User: The target is a polyhydroxyalkanoic acid system family protein from a Xanthomonadales bacterium: MSSILIIHQHNCSKNEACQRAEHMLDDIANDYNLKIEHDGDGQIYFSGSGIQGEVEINHEEIHISASLGFLMLAFKPIISDKIKNKLEEIF

The starting binder is an antibody Fv: VH: EVQLQQSGAEIVRSGASVKLSCAASGFGNAAVLIHWVKQRPEQGLEWIGWIVPQTGFAAYAPKFQGKATMTADTSSNTAYLQLSRLTSEDTAVYFCNGLYEGEPGRAGLYWGQGTTLTVSS VL: DVLMTQTPLSLPVSLGDQASISCRSSQSLVDSLGDTYLEWYLQKPGQSPKLLIYKVSNRFSGVPDRFSGSGSGTDFTLKISRVEAEDLGVYYCFQSTHGPLTFGGGTKLEIK

Modelled complex:
Amino acid sequence: MSSILIIHQHNCSKNEACQRAEHMLDDIANDYNLKIEHDGDGQIYFSGSGIQGEVEINHEEIHISASLGFLMLAFKPIISDKIKNKLEEIF
Amino acid sequence: EVQLQQSGAEIVRSGASVKLSCAASGFGNAAVLIHWVKQRPEQGLEWIGWIVPQTGFAAYAPKFQGKATMTADTSSNTAYLQLSRLTSEDTAVYFCNGLYEGEPGRAGLYWGQGTTLTVSS
Amino acid sequence: DVLMTQTPLSLPVSLGDQASISCRSSQSLVDSLGDTYLEWYLQKPGQSPKLLIYKVSNRFSGVPDRFSGSGSGTDFTLKISRVEAEDLGVYYCFQSTHGPLTFGGGTKLEIK
């Protein structure tokens, strides 16, 4: 209910998909003041005021999930659409 | 510069309806969340609800369901508060306040000047 | 609904005094992400409320450092180290962790 779940297919190697996803997240992190943590194996964690989530990248897909605080629920459709559009641009 | 401009004072008869406005400017392309807040004389602040003008997505405090209707005009980035079946309990100052998607963890950052509603019998 | 209880309702002071205002919530204001959205506002006569403190203890830009917020869970405090004339008015605590959003009943800071 308070979460976003997005699954997007990619045709890249896992390493290339990770690099593209990391650049996307770095750009978003600057815009929304998010902290990004990488484990180096296709798992990225992000957190900020009112949002917390993760990105999982495997050989075929990128999975994004996020939990939202109460006020962020007002923006859930807008945030979800922005993520989907960015994924289509980079993959 | 971020600004919220509210409509002018209203005197309205008991039993009627009124529609108040709050126009947001200076937010650029960011989505704006508008809260409506009621303040009666000698009483505190009450949250009515919020609306995102760009989408019309809204939520209400239970106390105001059936009393208040929030709408928005996406093209003008203006939020509206309609109050129905007015009684003396609706005499109050109504504030809008706004925040945008880049600052999602704070409420009440930008306040309109308030609109005084007087319900006459 | 989260009930926000402020004490005292009225706080008479002399200029230069320290003031302390309490706000208690009927349930924890820590959300599932670990954030606490407790804010303090000042409303001067004839004006809209102005944000002083957000997320318990962070001063909003331009707010003097004589204002400080503290607390956790359900107990919160706003302190003013040396009251000045511009600080007089009604103080509200406000929570936005849970819907519906709720204000405290207000504390009037006034001259003795």

How does it sit?

Model: It centres on the target's hydrophobic helical stretch from Phe70 to Ile78. Heavy-chain (HC) loops cover Ala74 and Phe75, while light-chain (LC) Leu33 lies against Gly50, Ile51, Gln52, Ser67 and Leu68. All structures and effects on binding here are computed, not measured.

Numbering is sequential along each chain, and residues without an HC or LC label are the target's. Each mutant is built on and compared with the reference, the best design so far.

User: Are HC E101P, HC G102S and LC Y37F together expected to enhance or reduce affinity?

Model: They are expected to reduce it sharply, and no reliable pose emerges. Proline cannot make HC Glu101's hydrogen bond to Tyr32 or its salt bridge to Lys82, and phenylalanine lacks the hydroxyl with which LC Tyr37 can bond to Gly50's backbone. Whether those losses are the cause is unclear.

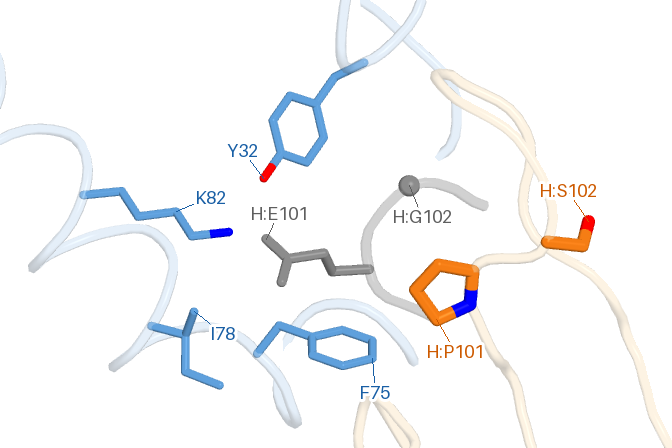
HC E101P and G102S overlaid on the reference pose near Tyr32, Phe75 and Lys82, with old side chains gray, new ones orange and target residues blue. Dashes in these pictures mark polar contacts in a single prediction; the discussion ignores those that don't recur across predictions.

User: Is HC V32T and V52R with LC L33I an upgrade?

Model: No, a large predicted downgrade, with the placement uncertain. Arginine puts a long, charged chain where HC Val52 meets little Ala74, and isoleucine reshapes LC Leu33's broad contact. Either might fit poorly.

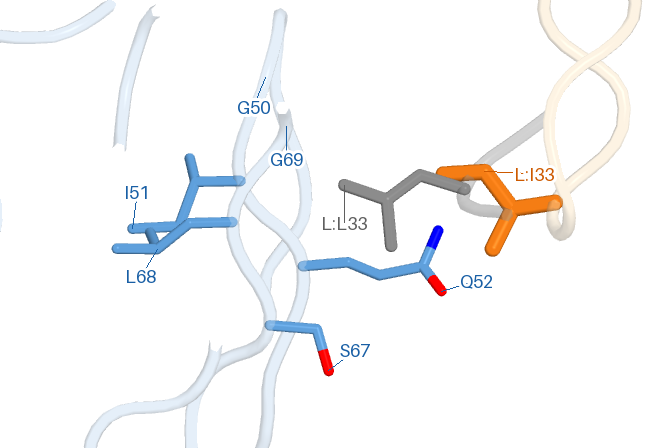
LC L33I overlaid on the reference pose near Gly50, Gln52 and Leu68.

User: With HC F57Q, G102S and A107V, would binding suffer?

Model: Yes, badly, in a prediction that settles on no pose. HC Phe57 rests on Ala74, so a polar glutamine may cover it less well. HC Gly102 and HC Ala107 only graze Tyr32 and Leu71, respectively.

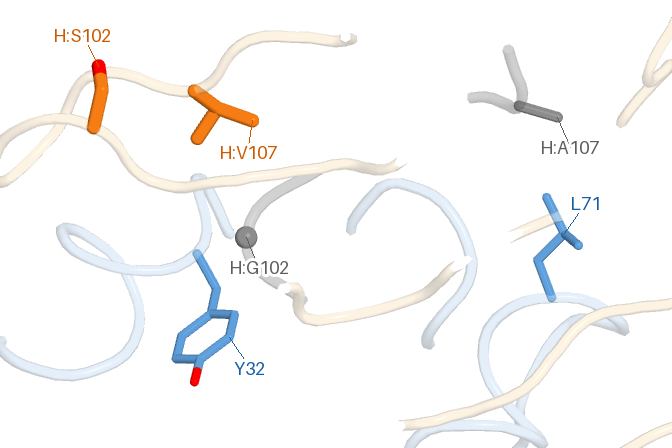
HC A107V and G102S overlaid on the reference pose near Leu71 and Tyr32.

User: Briefly: HC V32S, L33R and G105K, and binding?

Model: They greatly impair predicted binding, leaving no dependable pose. HC Leu33 lies on Ala74 and Phe75, a nonpolar patch that probably suits arginine poorly. The other two positions start with only marginal contact.

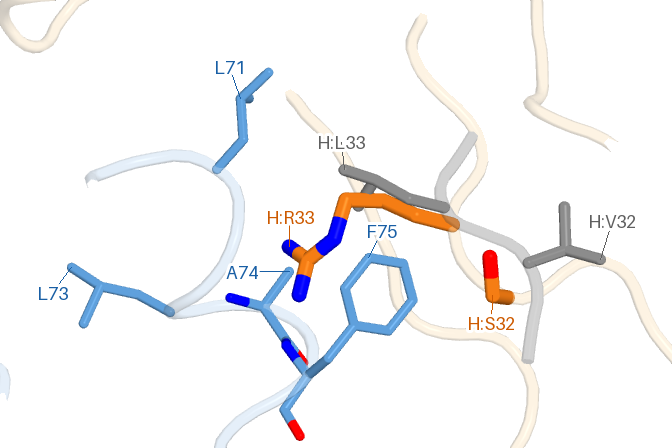
HC L33R and V32S overlaid on the reference pose near Ala74 and Phe75.

User: How would HC L99G and P104I with LC H98F change engagement?

Model: They strengthen modelled engagement, and this mutant becomes the reference. HC Leu99's contacts with Leu71 and Phe75 disappear, but HC Ile104 takes over both, keeping the proline's contact with Met72 and giving up Ser49. Glycine may make room for isoleucine to fill this greasy patch. LC Phe98, like the histidine, only brushes Phe70.

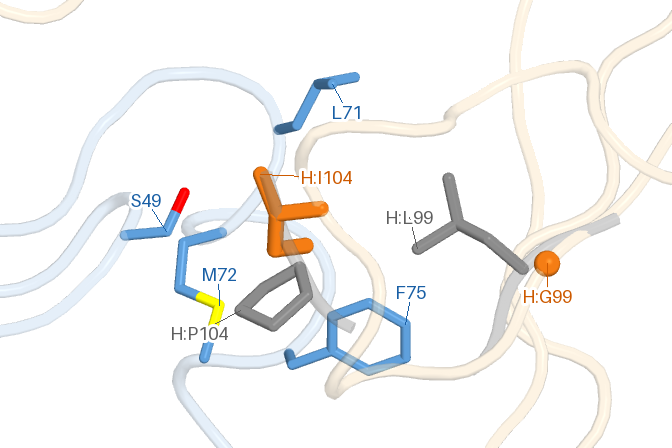
HC P104I and L99G beside Leu71, Met72 and Phe75.

User: Should HC V52T and E101R with LC L101V raise or lower affinity?

Model: They are expected to lower it. HC Arg101 pairs with Asp31 but loses the glutamate's Lys82 salt bridge, Tyr32 hydrogen bond and Phe75 contact. HC Thr52 gains a hydrogen bond to Ala74's backbone, and LC Val101 recedes from Phe70 as HC Trp47 meets it. The new polar contacts apparently fail to repay the losses.

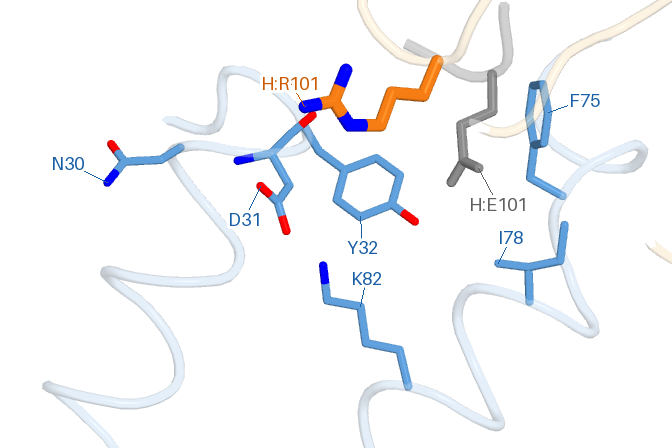
HC E101R among Asp31, Tyr32, Phe75 and Lys82.

User: Is LC L33V, D35N and S96G an upgrade?

Model: No, a steep predicted downgrade without a trustworthy pose. In the reference, LC Leu33 also makes a backbone hydrogen bond to Gln52, LC Asp35 bonds to Gly50's backbone, and LC Ser96 touches Leu71. Shorter side chains at LC 33 and 96 may loosen this grip.

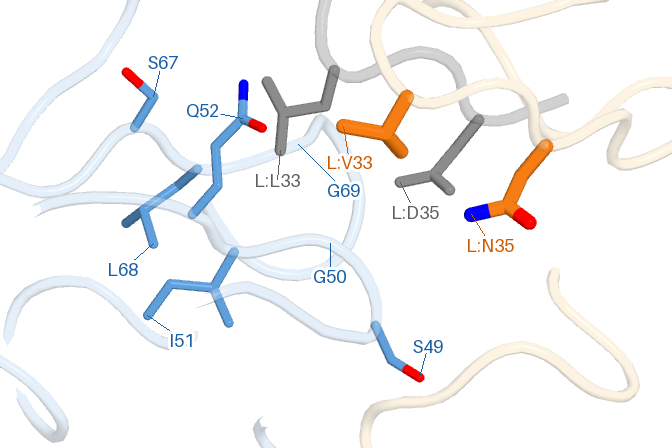
LC L33V and D35N beside Gly50, Gln52 and Leu68.

User: Would binding suffer with HC L33F plus LC S96N and G99Y?

Model: Yes, predicted binding suffers heavily, and the pose is unresolved. All three replacements add bulk: HC 33 against Ala74 and Phe75, LC 96 against Leu71, and LC 99 near Phe70. Crowding is a plausible cause.

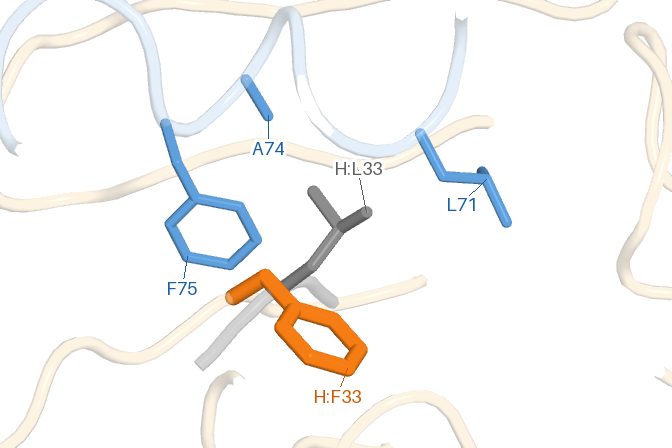
HC L33F beside Leu71, Ala74 and Phe75.

User: Briefly: HC L33I with LC S96K and G99S?

Model: They severely impair predicted binding, with no convincing placement. Isoleucine keeps HC 33 hydrophobic but branches closer to the backbone, while lysine brings length and charge next to Leu71. Their effects cannot be separated.

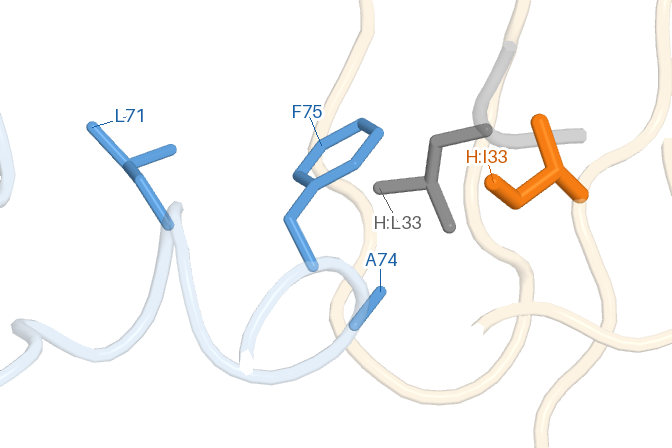
HC L33I beside Leu71, Ala74 and Phe75.

User: How would LC L33I, Y37G and K55L change engagement?

Model: They weaken it in the prediction. LC Ile33 loses the Leu68 contact and the backbone bond to Gln52. LC Tyr37's hydrogen bonds to Ser49 and Gly50 vanish, as does LC Lys55's to Ser49, which probably leaves that target loop poorly held.

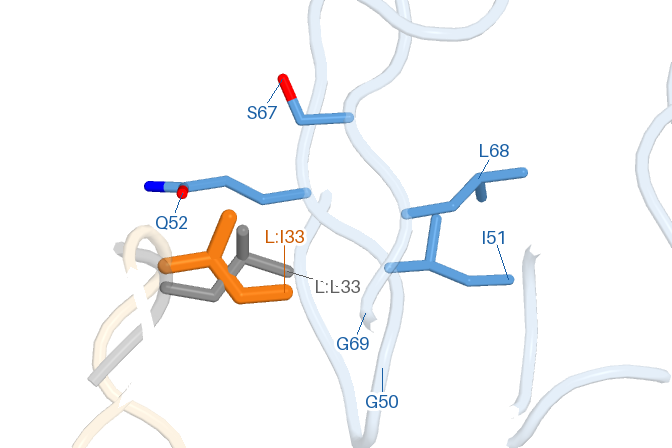
LC L33I beside Gly50, Gln52 and Leu68.

User: Is HC E101I with LC S96D and G99R expected to enhance or reduce affinity?

Model: It is expected to reduce it greatly, and no pose is credible. Isoleucine cannot make HC Glu101's polar contacts, while both LC replacements put charges near hydrophobic Phe70 and Leu71, where shedding water could be costly.

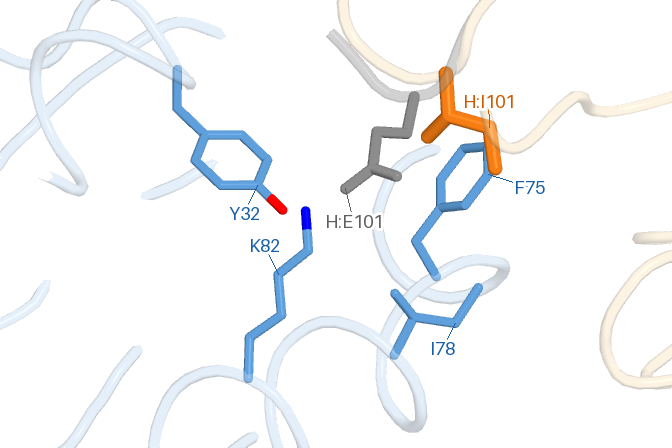
HC E101I overlaid on the reference pose near Tyr32, Phe75 and Lys82.

User: Is LC Y37F, S96A and L101A an upgrade?

Model: Yes, a predicted upgrade, and the new reference. LC Phe37 gives up the tyrosine's hydrogen bonds but lies against Ser49, Gly50 and Leu71, and LC Ala96 keeps its Leu71 contact. Removing both hydroxyls may give that leucine more suitable nonpolar surroundings, although HC Trp50 no longer touches it. LC Ala101 draws back from Phe70, which HC Trp47 now meets.

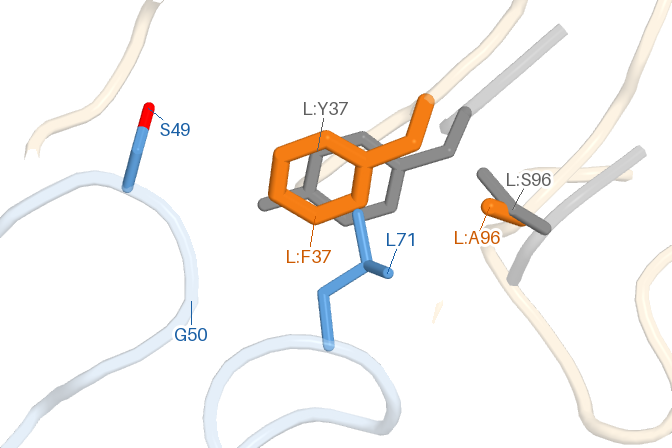
LC Y37F and S96A beside Ser49, Gly50 and Leu71.

User: With LC L33F, F37H and F98K, would binding suffer?

Model: Yes, the predicted loss is large and the pose indeterminate. A rigid ring may not fit LC Leu33's site along the target's strands, while histidine beside Leu71 and lysine near Phe70 add polarity to a hydrophobic surface.

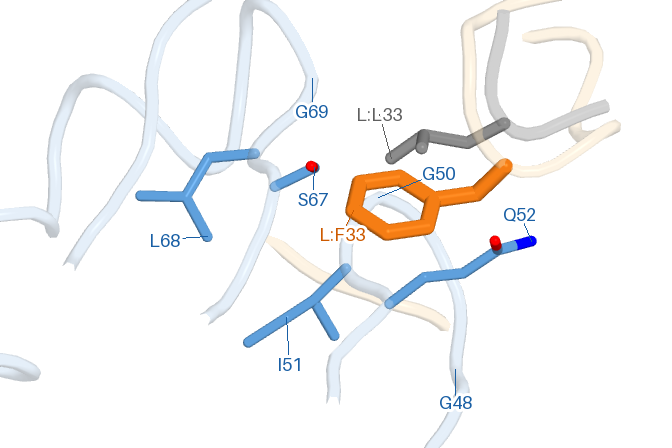
LC L33F overlaid on the reference pose near Gly50, Gln52 and Leu68.

User: Briefly: HC L33Y and E103S with LC G99Y?

Model: They strongly impair predicted binding. HC Tyr33 keeps Phe75 but loses Ala74, and HC 103 has no lasting contact either way. LC Tyr99 gains packing on Phe70 and HC Trp50 regains Leu71, so the contacts hardly explain a drop this large.

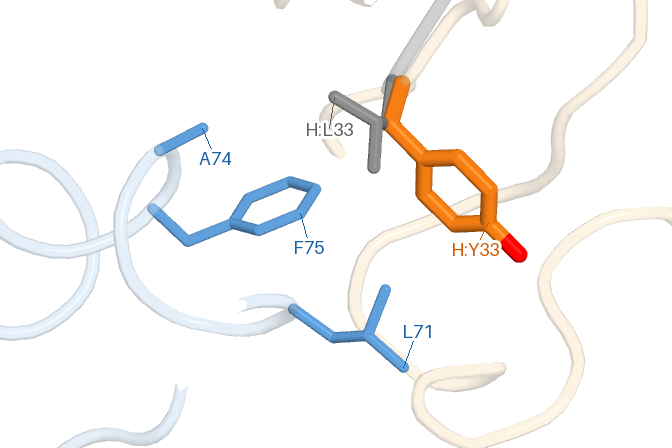
HC L33Y beside Leu71, Ala74 and Phe75.

User: How would HC E101P and G102S with LC F60Q change engagement?

Model: They strengthen predicted engagement, making this the reference. HC Pro101 forfeits the glutamate's polar bonds but still rests on Tyr32 and Phe75. HC Ser102, where glycine had no stable contact, meets Tyr32 and forms a backbone-to-backbone hydrogen bond with Asp31. HC Ile104 adds Ser49, while LC 60 stays out of contact.

Proline may stiffen the loop in a useful shape. The same HC pair fares badly alongside LC Y37F in the starting design, so its value seems to depend on the surrounding residues.

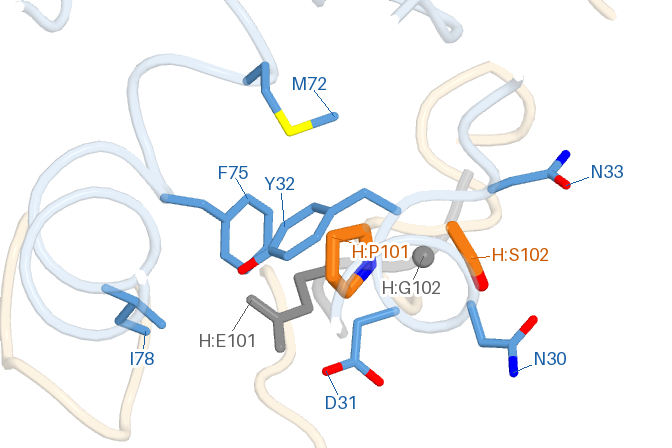
HC E101P and G102S beside Asp31, Tyr32 and Phe75.

User: Should HC W50M with LC F37V and A96M raise or lower affinity?

Model: It is expected to lower it sharply. HC Met50 keeps Phe70 but loses Ala74, and LC Val37 loses Ser49 and Gly50 and scarcely reaches Leu71, which LC Met96 still touches. HC Leu33, Trp47 and Phe57 also lose Ala74, Phe70 and Pro77, respectively. The two aromatic rings probably support the wider fit.

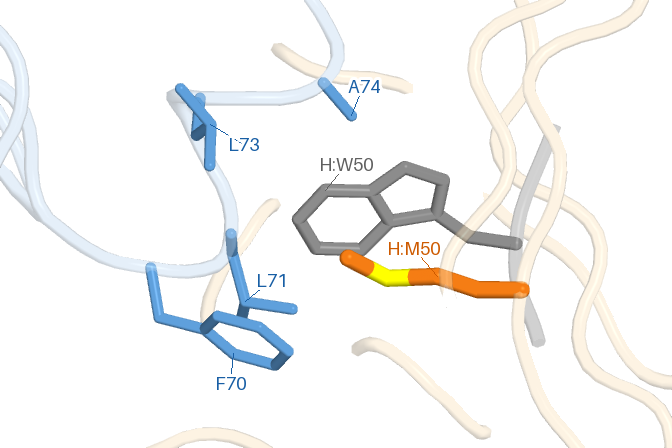
HC W50M beside Phe70, Leu71 and Ala74.

User: Which design is best overall?

Model: The one combining HC L99G, E101P, G102S and P104I with LC Y37F, F60Q, S96A, H98F and L101A. It is predicted to bind far better than the start, with a confidently modelled interface.

Its sequence: VH: EVQLQQSGAEIVRSGASVKLSCAASGFGNAAVLIHWVKQRPEQGLEWIGWIVPQTGFAAYAPKFQGKATMTADTSSNTAYLQLSRLTSEDTAVYFCNGGYPSEIGRAGLYWGQGTTLTVSS VL: DVLMTQTPLSLPVSLGDQASISCRSSQSLVDSLGDTFLEWYLQKPGQSPKLLIYKVSNRQSGVPDRFSGSGSGTDFTLKISRVEAEDLGVYYCFQATFGPATFGGGTKLEIK

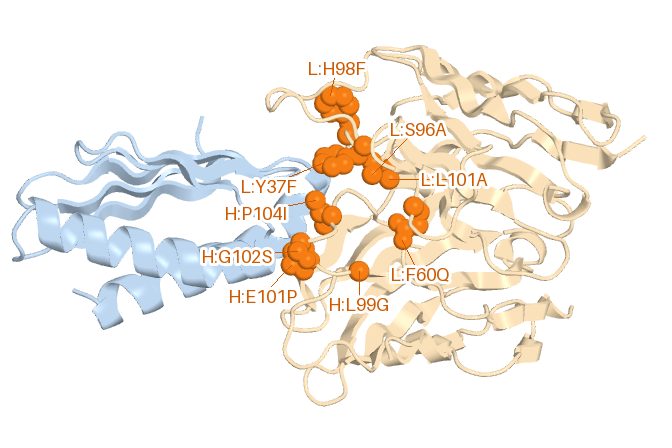
The final complex, with the target pale blue, the binder pale orange and side chains that differ from the start as orange spheres.

User: What does this target want from a binder?

Model: The predictions favor close-fitting hydrophobic cover for Phe70, Leu71, Ala74 and Phe75: leucine at HC 33, isoleucine at HC 104 paired with glycine at HC 99, aromatics at HC 50, HC 57 and LC 37, and a small alanine at LC 96. Around that core, they favor LC Leu33 along the strands, LC Asp35 and LC Lys55 hydrogen-bonding to Gly50 and Ser49, and, in this setting, HC Pro101 and HC Ser102 against Tyr32.

They disfavor replacing either chain's Leu33, removing those aromatic rings, or adding bulk or charge at LC 96 and LC 99. Because replacements always come in groups, these preferences are inferences, and none is established for a single position alone.